User: The target is a condensation domain-containing protein from Streptomyces, possibly just one domain of it: MADPRGGDHQAQARYFAPLAVLDGEVLTGRQEELAQAVLEAVLLAGLRPYNAEAAADGEETGVGLTPSPGNNSALRVVWQQDAAATAHLPTDLCHAQQAAMHQALRTILAAHRFWIEDGPLGEAPLVLGRTRPGP

The starting binder is a nanobody: QWQLVESGGGLVQAGGSLRLSCTASGFTVSDYDIAWYRQTAGNEREWVAFIDTDGDTDYAKSVKGRFTISRDNAKNTVYLQMNSLKPEDTAVYYCATAELFPETISTKVYWGQGTPVTVSS

A model of the two together, with the target as the first chain:
Amino acid sequence: MADPRGGDHQAQARYFAPLAVLDGEVLTGRQEELAQAVLEAVLLAGLRPYNAEAAADGEETGVGLTPSPGNNSALRVVWQQDAAATAHLPTDLCHAQQAAMHQALRTILAAHRFWIEDGPLGEAPLVLGRTRPGP
Amino acid sequence: QWQLVESGGGLVQAGGSLRLSCTASGFTVSDYDIAWYRQTAGNEREWVAFIDTDGDTDYAKSVKGRFTISRDNAKNTVYLQMNSLKPEDTAVYYCATAELFPETISTKVYWGQGTPVTVSS
């Protein structure tokens, strides 16, 4: 099995896709395909995917994914900051950091031609689809 | 004003064919990525196919090999040729495109009104 830490971001995205899904949610096949595309873009940008296997003590931070309950092809892309990872921060700073990361994610994903629903810049982007394979 | 209008839906027997049309106004269809989605009652819209500005295409696994997306720039129209139709292809079909707004780092997605397709056994 190939080492996912190499330069093959497609393989890394495939490895992390099930691990980055938050709260034990289950993705549809279309959402799973979108998840892999999103995580490839995230990895190319040097951002870390959330890793549920590393999250046992509530210390993980990274790019997480949740399904959209109203759209079985859409994904919410979250800068996930587990409680223990931010326990030393005031609440307003924790929110400011998350909002800044959500804006960065919007920029990265828009540059990769993902469709992003309009909304406040500090909120987790809702990715509606993918029009072009890979970067 | 940007607008997309779908047409060509209808009732067809399983194994039959239909061609859907998506005609754009307010923008040039070859300048933007165009996607087809479909929605069955009580479910979310699901992606079916896309064509990008370079003419590259891709398809959902459930329709690959049966559906073909194409573009006619002179008519400002994108087509979805649907062959070997199955009852599970029954849905309202929508075309969509996205306008990028760099200042708000967002995409405004434009949808047509939809065209219903019924595939009977």

Where does it sit?

Reply: The modelled site takes in the target's helical residues Thr107, Ala110 and Ala111, a loop from Arg113 to Asp118, and a stretch from Leu126 to Arg132. Arg30, Glu33 and the loop from Ser68 to Ser73 also take part. Numbering runs sequentially along each chain, without an antibody scheme. The structures and effects on binding are computed, so they are presumably sensible estimates, but none is measured.

User: What does p.Val109Tyr do in the binder's CDR3?

Reply: It is predicted to be deleterious relative to the starting design, our baseline. Valine rests against the target's Trp115 and Leu128. Tyrosine may fit that hydrophobic patch poorly, but the variant cannot be placed reliably, so its contacts are unknown.

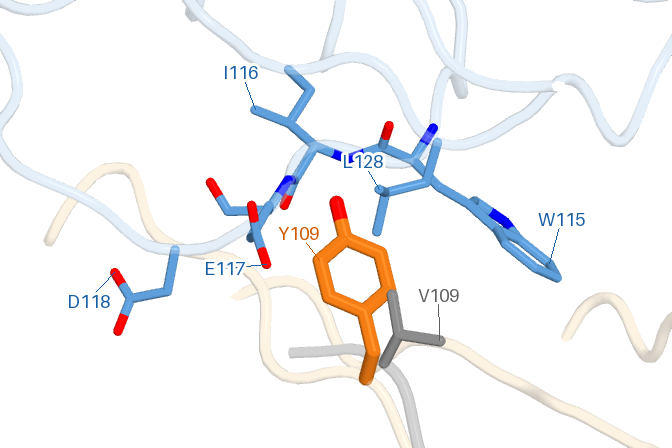
The p.Val109Tyr substitution laid onto the baseline pose, with the old side chain gray, the new one orange and target residues, including Trp115 and Leu128, blue. Only one of the repeated predictions is pictured each time, with dashes for its possible hydrogen bonds; some don't hold up in repeat predictions, and the text doesn't count them.

User: And p.Ser106Thr, in the same loop?

Reply: This is also predicted to be deleterious. Serine only grazes the target's Arg106, and the variant's pose is uncertain. The contacts do not explain why an extra methyl group matters.

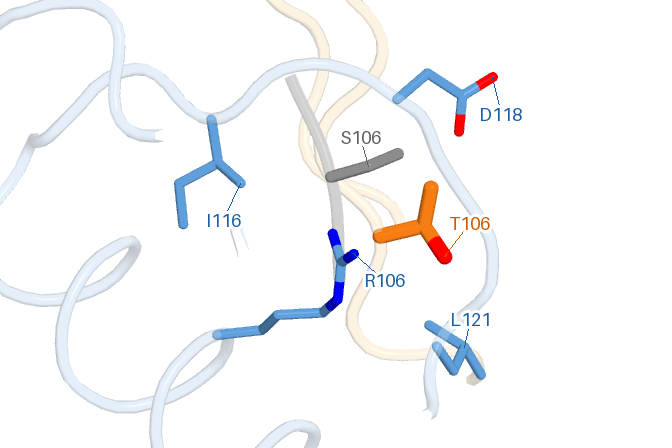
The p.Ser106Thr substitution with target Arg106, Ile116, Asp118 and Leu121.

User: What about p.Ala35Trp in CDR1?

Reply: The predicted effect is deleterious. Alanine lies against the target's Trp115, where there may be little room for a second indole ring, although no dependable pose emerges to confirm that.

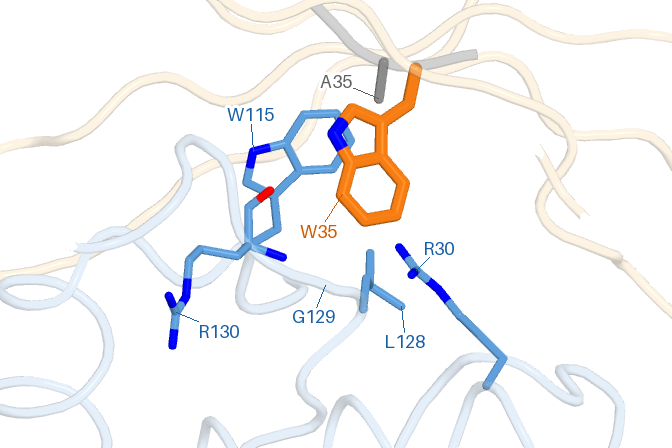
The p.Ala35Trp substitution near target Trp115, Leu128 and Arg130.

User: How does p.Asp33Tyr/p.Phe50Tyr/p.Thr107Trp fare, with a substitution in each CDR?

Reply: The combination is predicted to be deleterious. In the baseline, Asp33 forms a salt bridge with target Arg113 and a hydrogen bond to Thr131, Phe50 covers target Thr131 through Pro133, and the binder's Thr107 hydrogen-bonds to the backbone of target Ile116. All are put at risk, but the variant has no trustworthy placement and no single substitution can be blamed.

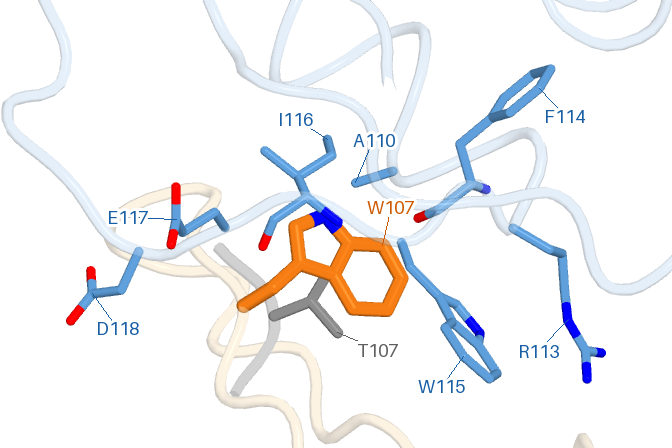
The p.Thr107Trp substitution laid onto the baseline pose, near target Arg113, Trp115 and Ile116.

User: What about p.Thr107Tyr alone?

Reply: It too is predicted to be deleterious. Tyrosine carries its hydroxyl much farther out than threonine and probably cannot keep the bond to the target's Ile116 backbone. Its own contacts remain unresolved.

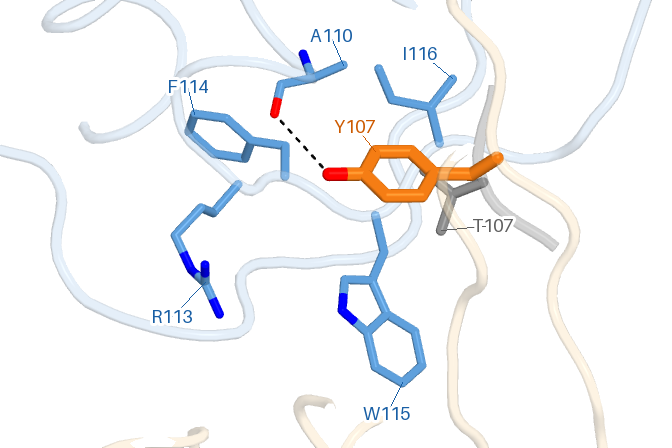
The p.Thr107Tyr substitution with target Ala110 and Arg113 through Ile116.

User: And p.Val109Met?

Reply: Methionine here is predicted to be deleterious, leaving the starting design as the baseline. The pose is again uncertain. Together with the tyrosine result at this position, that suggests the target's Trp115 and Leu128 suit a compact, branched side chain.

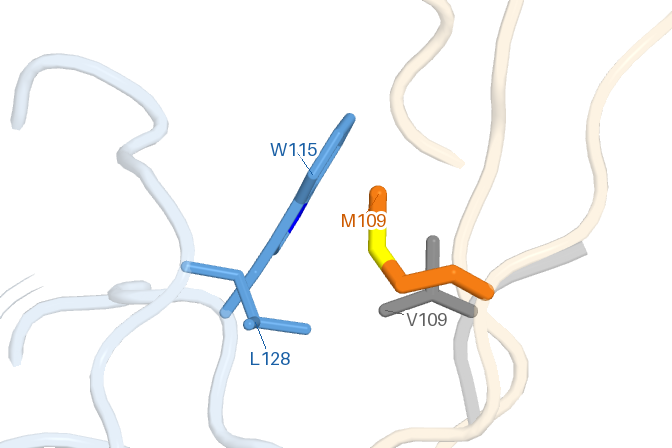
The p.Val109Met substitution beside target Trp115 and Leu128.

User: What happens with p.Leu100Tyr in CDR3?

Reply: It is predicted to be strongly beneficial and becomes the baseline. Leucine has no consistent partner, whereas tyrosine lies against the target's Ala110, Ala111, Arg113 and Pro133. Its broad ring plausibly bridges the helix and nearby loops.

The pose also shifts. Binder Tyr32 reaches target Gly134 and Pro135, and binder Asp33 hydrogen-bonds to the backbone of target Arg132, while Phe50 loses contact with that arginine.

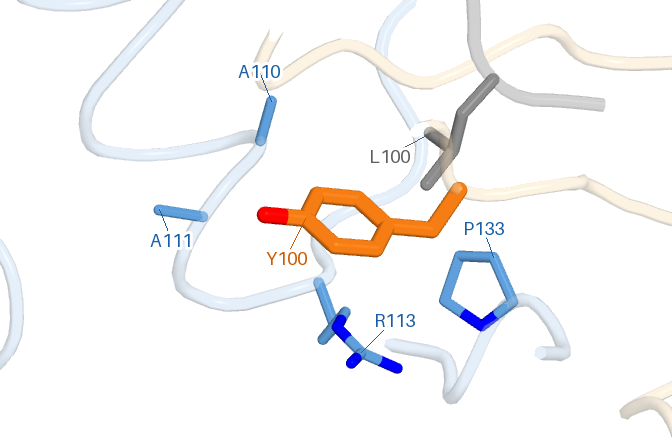
The p.Leu100Tyr substitution with target Ala110, Ala111, Arg113 and Pro133.

User: How about p.Asp52Val in CDR2?

Reply: This is predicted to be beneficial and is carried forward. In the shifted pose, aspartate only brushes the target's Arg132, and valine does little more at Thr131 and Arg132. The binder's newly gained Tyr32 contacts and Asp33 hydrogen bond disappear, so the contacts do not account for the improvement.

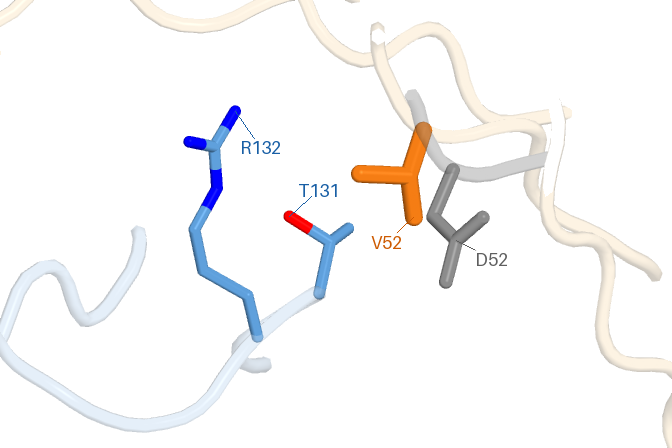
The p.Asp52Val substitution beside target Thr131 and Arg132.

User: What does p.Ile105Leu do in CDR3?

Reply: It is predicted to be neutral, so isoleucine stays. Isoleucine meets both Thr107 and Ala111 on the target's helix, while leucine keeps only Thr107. The alanine contact appears dispensable.

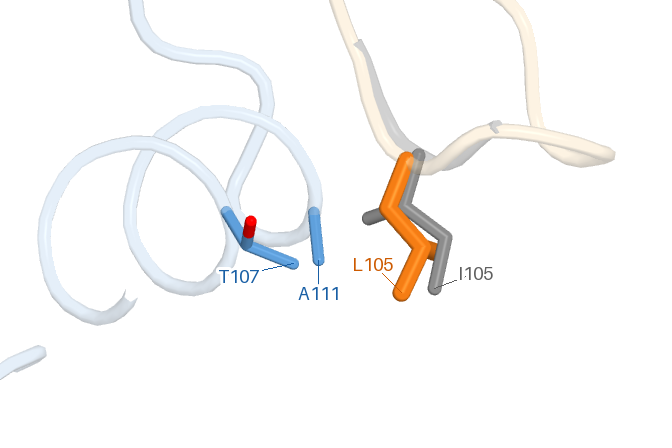
The p.Ile105Leu substitution with target Thr107 and Ala111.

User: And p.Tyr32Asn/p.Val52Asn/p.Thr107Met, across the three CDRs?

Reply: Together they are predicted to be beneficial, and all three enter the baseline. Neither residue at binder position 32 has a persistent target contact. Asn52 replaces valine's faint contacts with a hydrogen bond to the target's Thr131 backbone, a natural role for an amide, and leans on Arg132. Binder position 107 trades threonine's contact with target Ala110 for methionine's with Arg113, whose long aliphatic stem can suit a flexible hydrophobic partner.

Elsewhere, binder Asp54 gains a salt bridge with target Arg132. Framework residues Glu44 and Arg45 leave target Gly70 and hydrogen-bond to Ser68 and Asn71, respectively. The gain cannot be assigned to any one substitution.

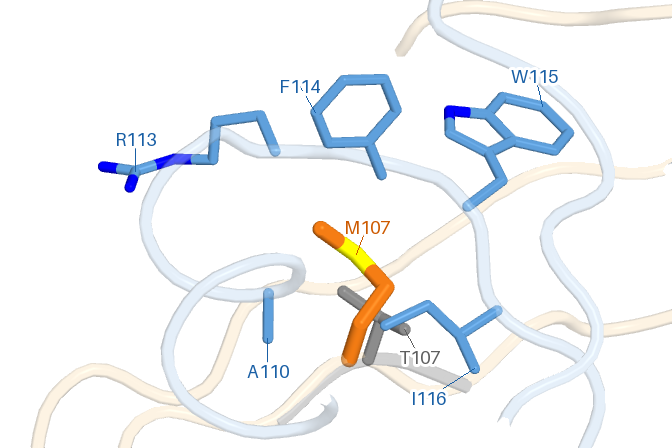
The p.Thr107Met substitution with target Ala110 and Arg113 through Ile116.

User: What about p.Phe50Pro in CDR2?

Reply: Proline is predicted to be deleterious. It still touches the target's Thr131, but among other rearrangements, binder Asp54 loses its salt bridge and Tyr100 leaves target Ala110, while Met107 gains target Trp115. Proline removes both an aromatic ring and a backbone NH, which may disturb the support for neighboring residues.

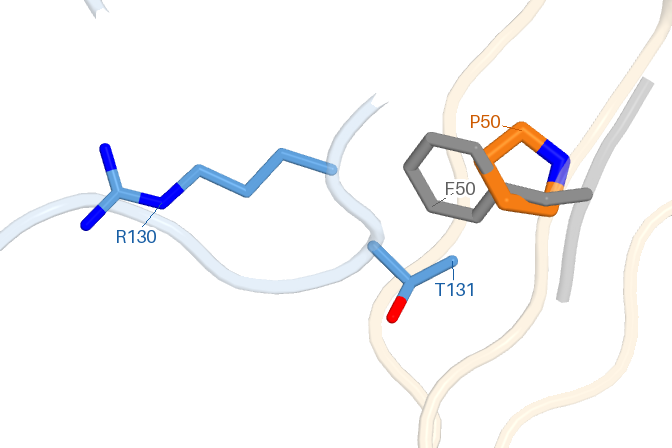
The p.Phe50Pro substitution beside target Arg130 and Thr131.

User: How does p.Asn52His/p.Thr53Tyr/p.Tyr100Asp compare?

Reply: It is predicted to be strongly deleterious. His52 bonds to the target's backbone at Arg132 instead of Thr131. Tyr53 gives up threonine's hydrogen bond to target Arg132 and merely skims Gly134 and Pro135. Asp100 makes a salt bridge with target Arg113, replacing the ring's contacts there and at Ala110. Losing Tyr100 is a plausible cause given its earlier effect, but this variant does not isolate it.

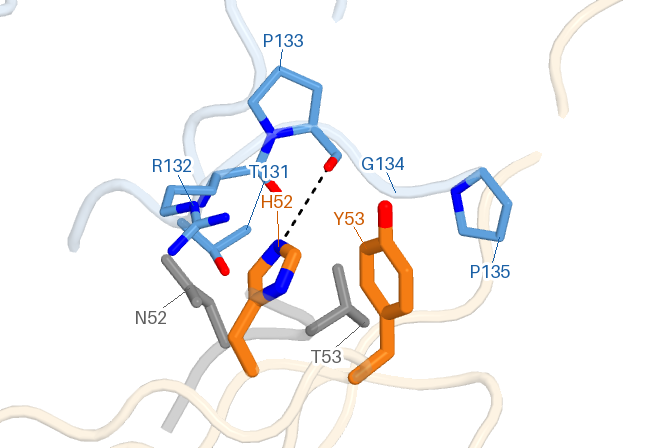
The p.Asn52His/p.Thr53Tyr substitutions with target Thr131 through Pro135.

User: And p.Thr97Val, at the base of CDR3?

Reply: The prediction is neutral, and threonine stays. These similarly shaped residues both make only marginal contact with the target's Trp115. Framework contacts shuffle and binder Asp54 loses its salt bridge, which suggests that this loss alone does not explain the proline result.

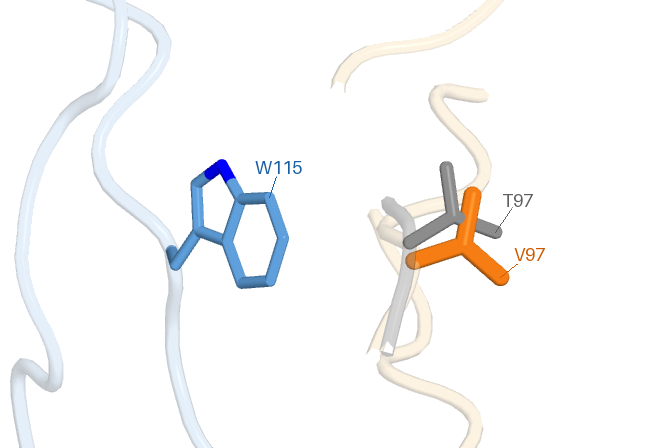
The p.Thr97Val substitution beside target Trp115.

User: What does p.Ala35Trp/p.Asn52His/p.Thr97Val do?

Reply: This variant is predicted to be strongly deleterious. Trp35 keeps alanine's contact with target Trp115 and adds Gly129 through Thr131, while Val97 remains peripheral. However, His52 lacks the bond to the target's Thr131 backbone, and binder Asp33 loses the salt bridge it makes with target Arg132 in the baseline. Since p.Thr97Val alone is neutral, suspicion falls on the other two, whose bulk may displace useful polar contacts.

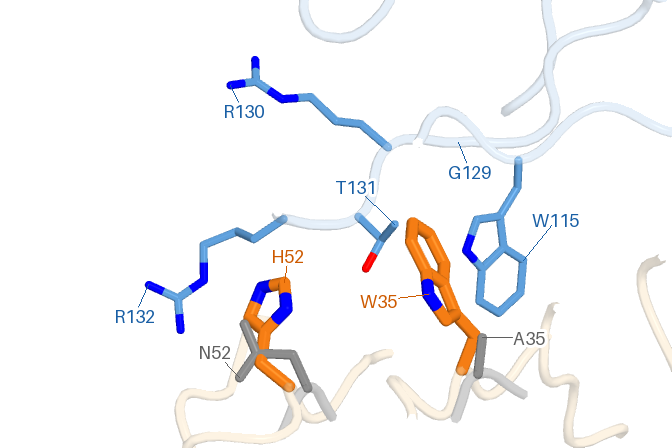
The p.Ala35Trp/p.Asn52His substitutions with target Trp115 and Gly129 through Arg132.

User: What about p.Ile105Thr?

Reply: It is predicted to be neutral and is not kept. Threonine reaches the target's Thr107 and Ala111 just as isoleucine does, so this position seems to tolerate a smaller, more polar side chain.

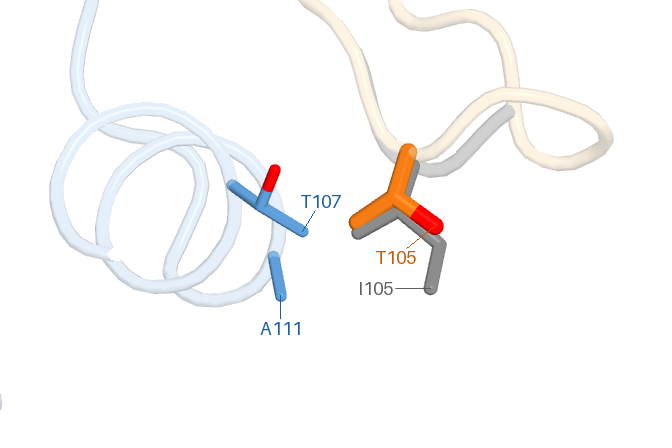
The p.Ile105Thr substitution with target Thr107 and Ala111.

User: How does p.Asp33Arg fare in CDR1?

Reply: The charge reversal is predicted to be strongly deleterious. Aspartate hydrogen-bonds to the target's Thr131 and pairs with Arg132. A long, positive side chain would probably be repelled there, though the variant's placement is too uncertain to show it.

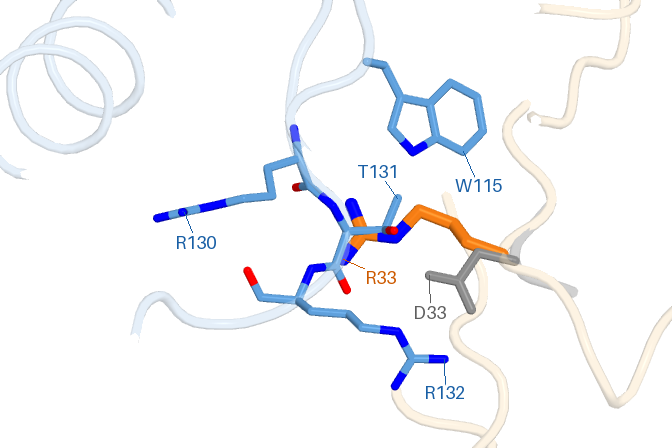
The p.Asp33Arg substitution laid onto the baseline pose, near target Trp115, Arg130, Thr131 and Arg132.

User: And p.Asp33Tyr?

Reply: That is also predicted to be strongly deleterious. Tyrosine lies against the target's Thr131 and Arg132 and bonds to the latter's backbone, but the salt bridge and Thr131 hydrogen bond are gone. Binder Phe50 also loses its contact with that threonine. Both replacements point to a need for a short, acidic side chain.

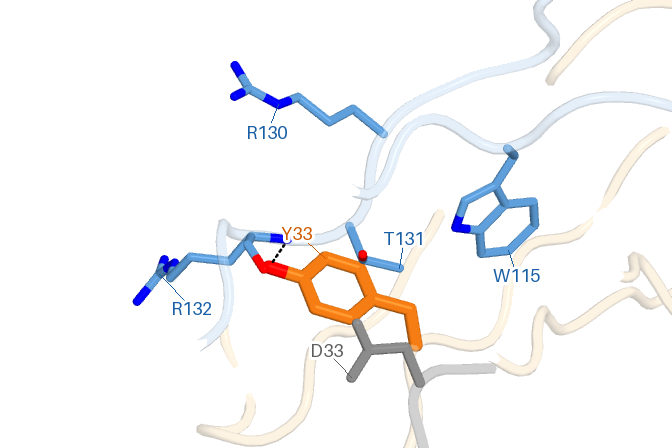
The p.Asp33Tyr substitution with target Trp115, Arg130, Thr131 and Arg132.

User: Which design comes out best overall?

Reply: Relative to the start, it carries p.Tyr32Asn/p.Asp52Asn/p.Leu100Tyr/p.Thr107Met. It is predicted to be far better, with a confidently modelled interface.

Its sequence is: QWQLVESGGGLVQAGGSLRLSCTASGFTVSDNDIAWYRQTAGNEREWVAFINTDGDTDYAKSVKGRFTISRDNAKNTVYLQMNSLKPEDTAVYYCATAEYFPETISMKVYWGQGTPVTVSS

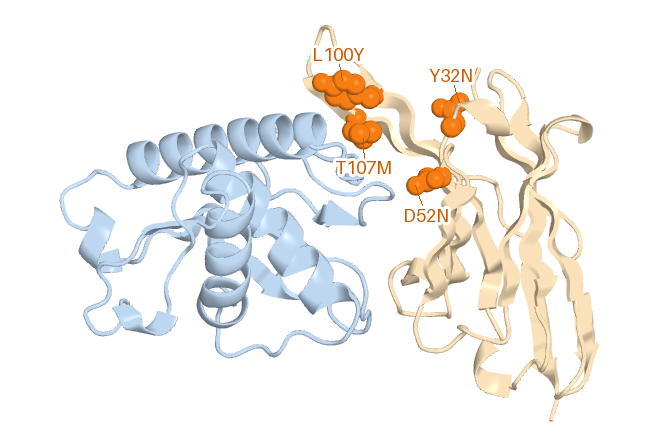
The whole final complex, with the target pale blue, the binder pale orange and side chains that differ from the start as orange spheres.

User: What does this target want from a binder?

Reply: The predictions most clearly favor tyrosine at binder position 100, against the target's Ala110 and Arg113. Around target Thr131 and Arg132, they favor short polar side chains, above all Asp33, accompanied by Asn52, Thr53 and Asp54, with Phe50 alongside. Asn52 and Met107, which meets target Arg113, are supported only as part of a combination.

The target's hydrophobic Trp115 and Leu128 are covered by the binder's compact Ala35, Ala98 and Val109, plus framework Trp111. Other framework residues, Glu44, Arg45 and Trp47, hold the target's Ser68 to Ser73 loop. Binder position 105 is permissive, accepting isoleucine, leucine or threonine.

The predictions disfavor arginine or tyrosine at binder position 33 and proline at 50. They also disfavor tryptophan at 35, tyrosine at 107 and larger residues at 109, though those are isolated only in the starting design. Across these variants, extra contacts are not enough when they come at the cost of the Asp33 salt bridge or the Tyr100 ring.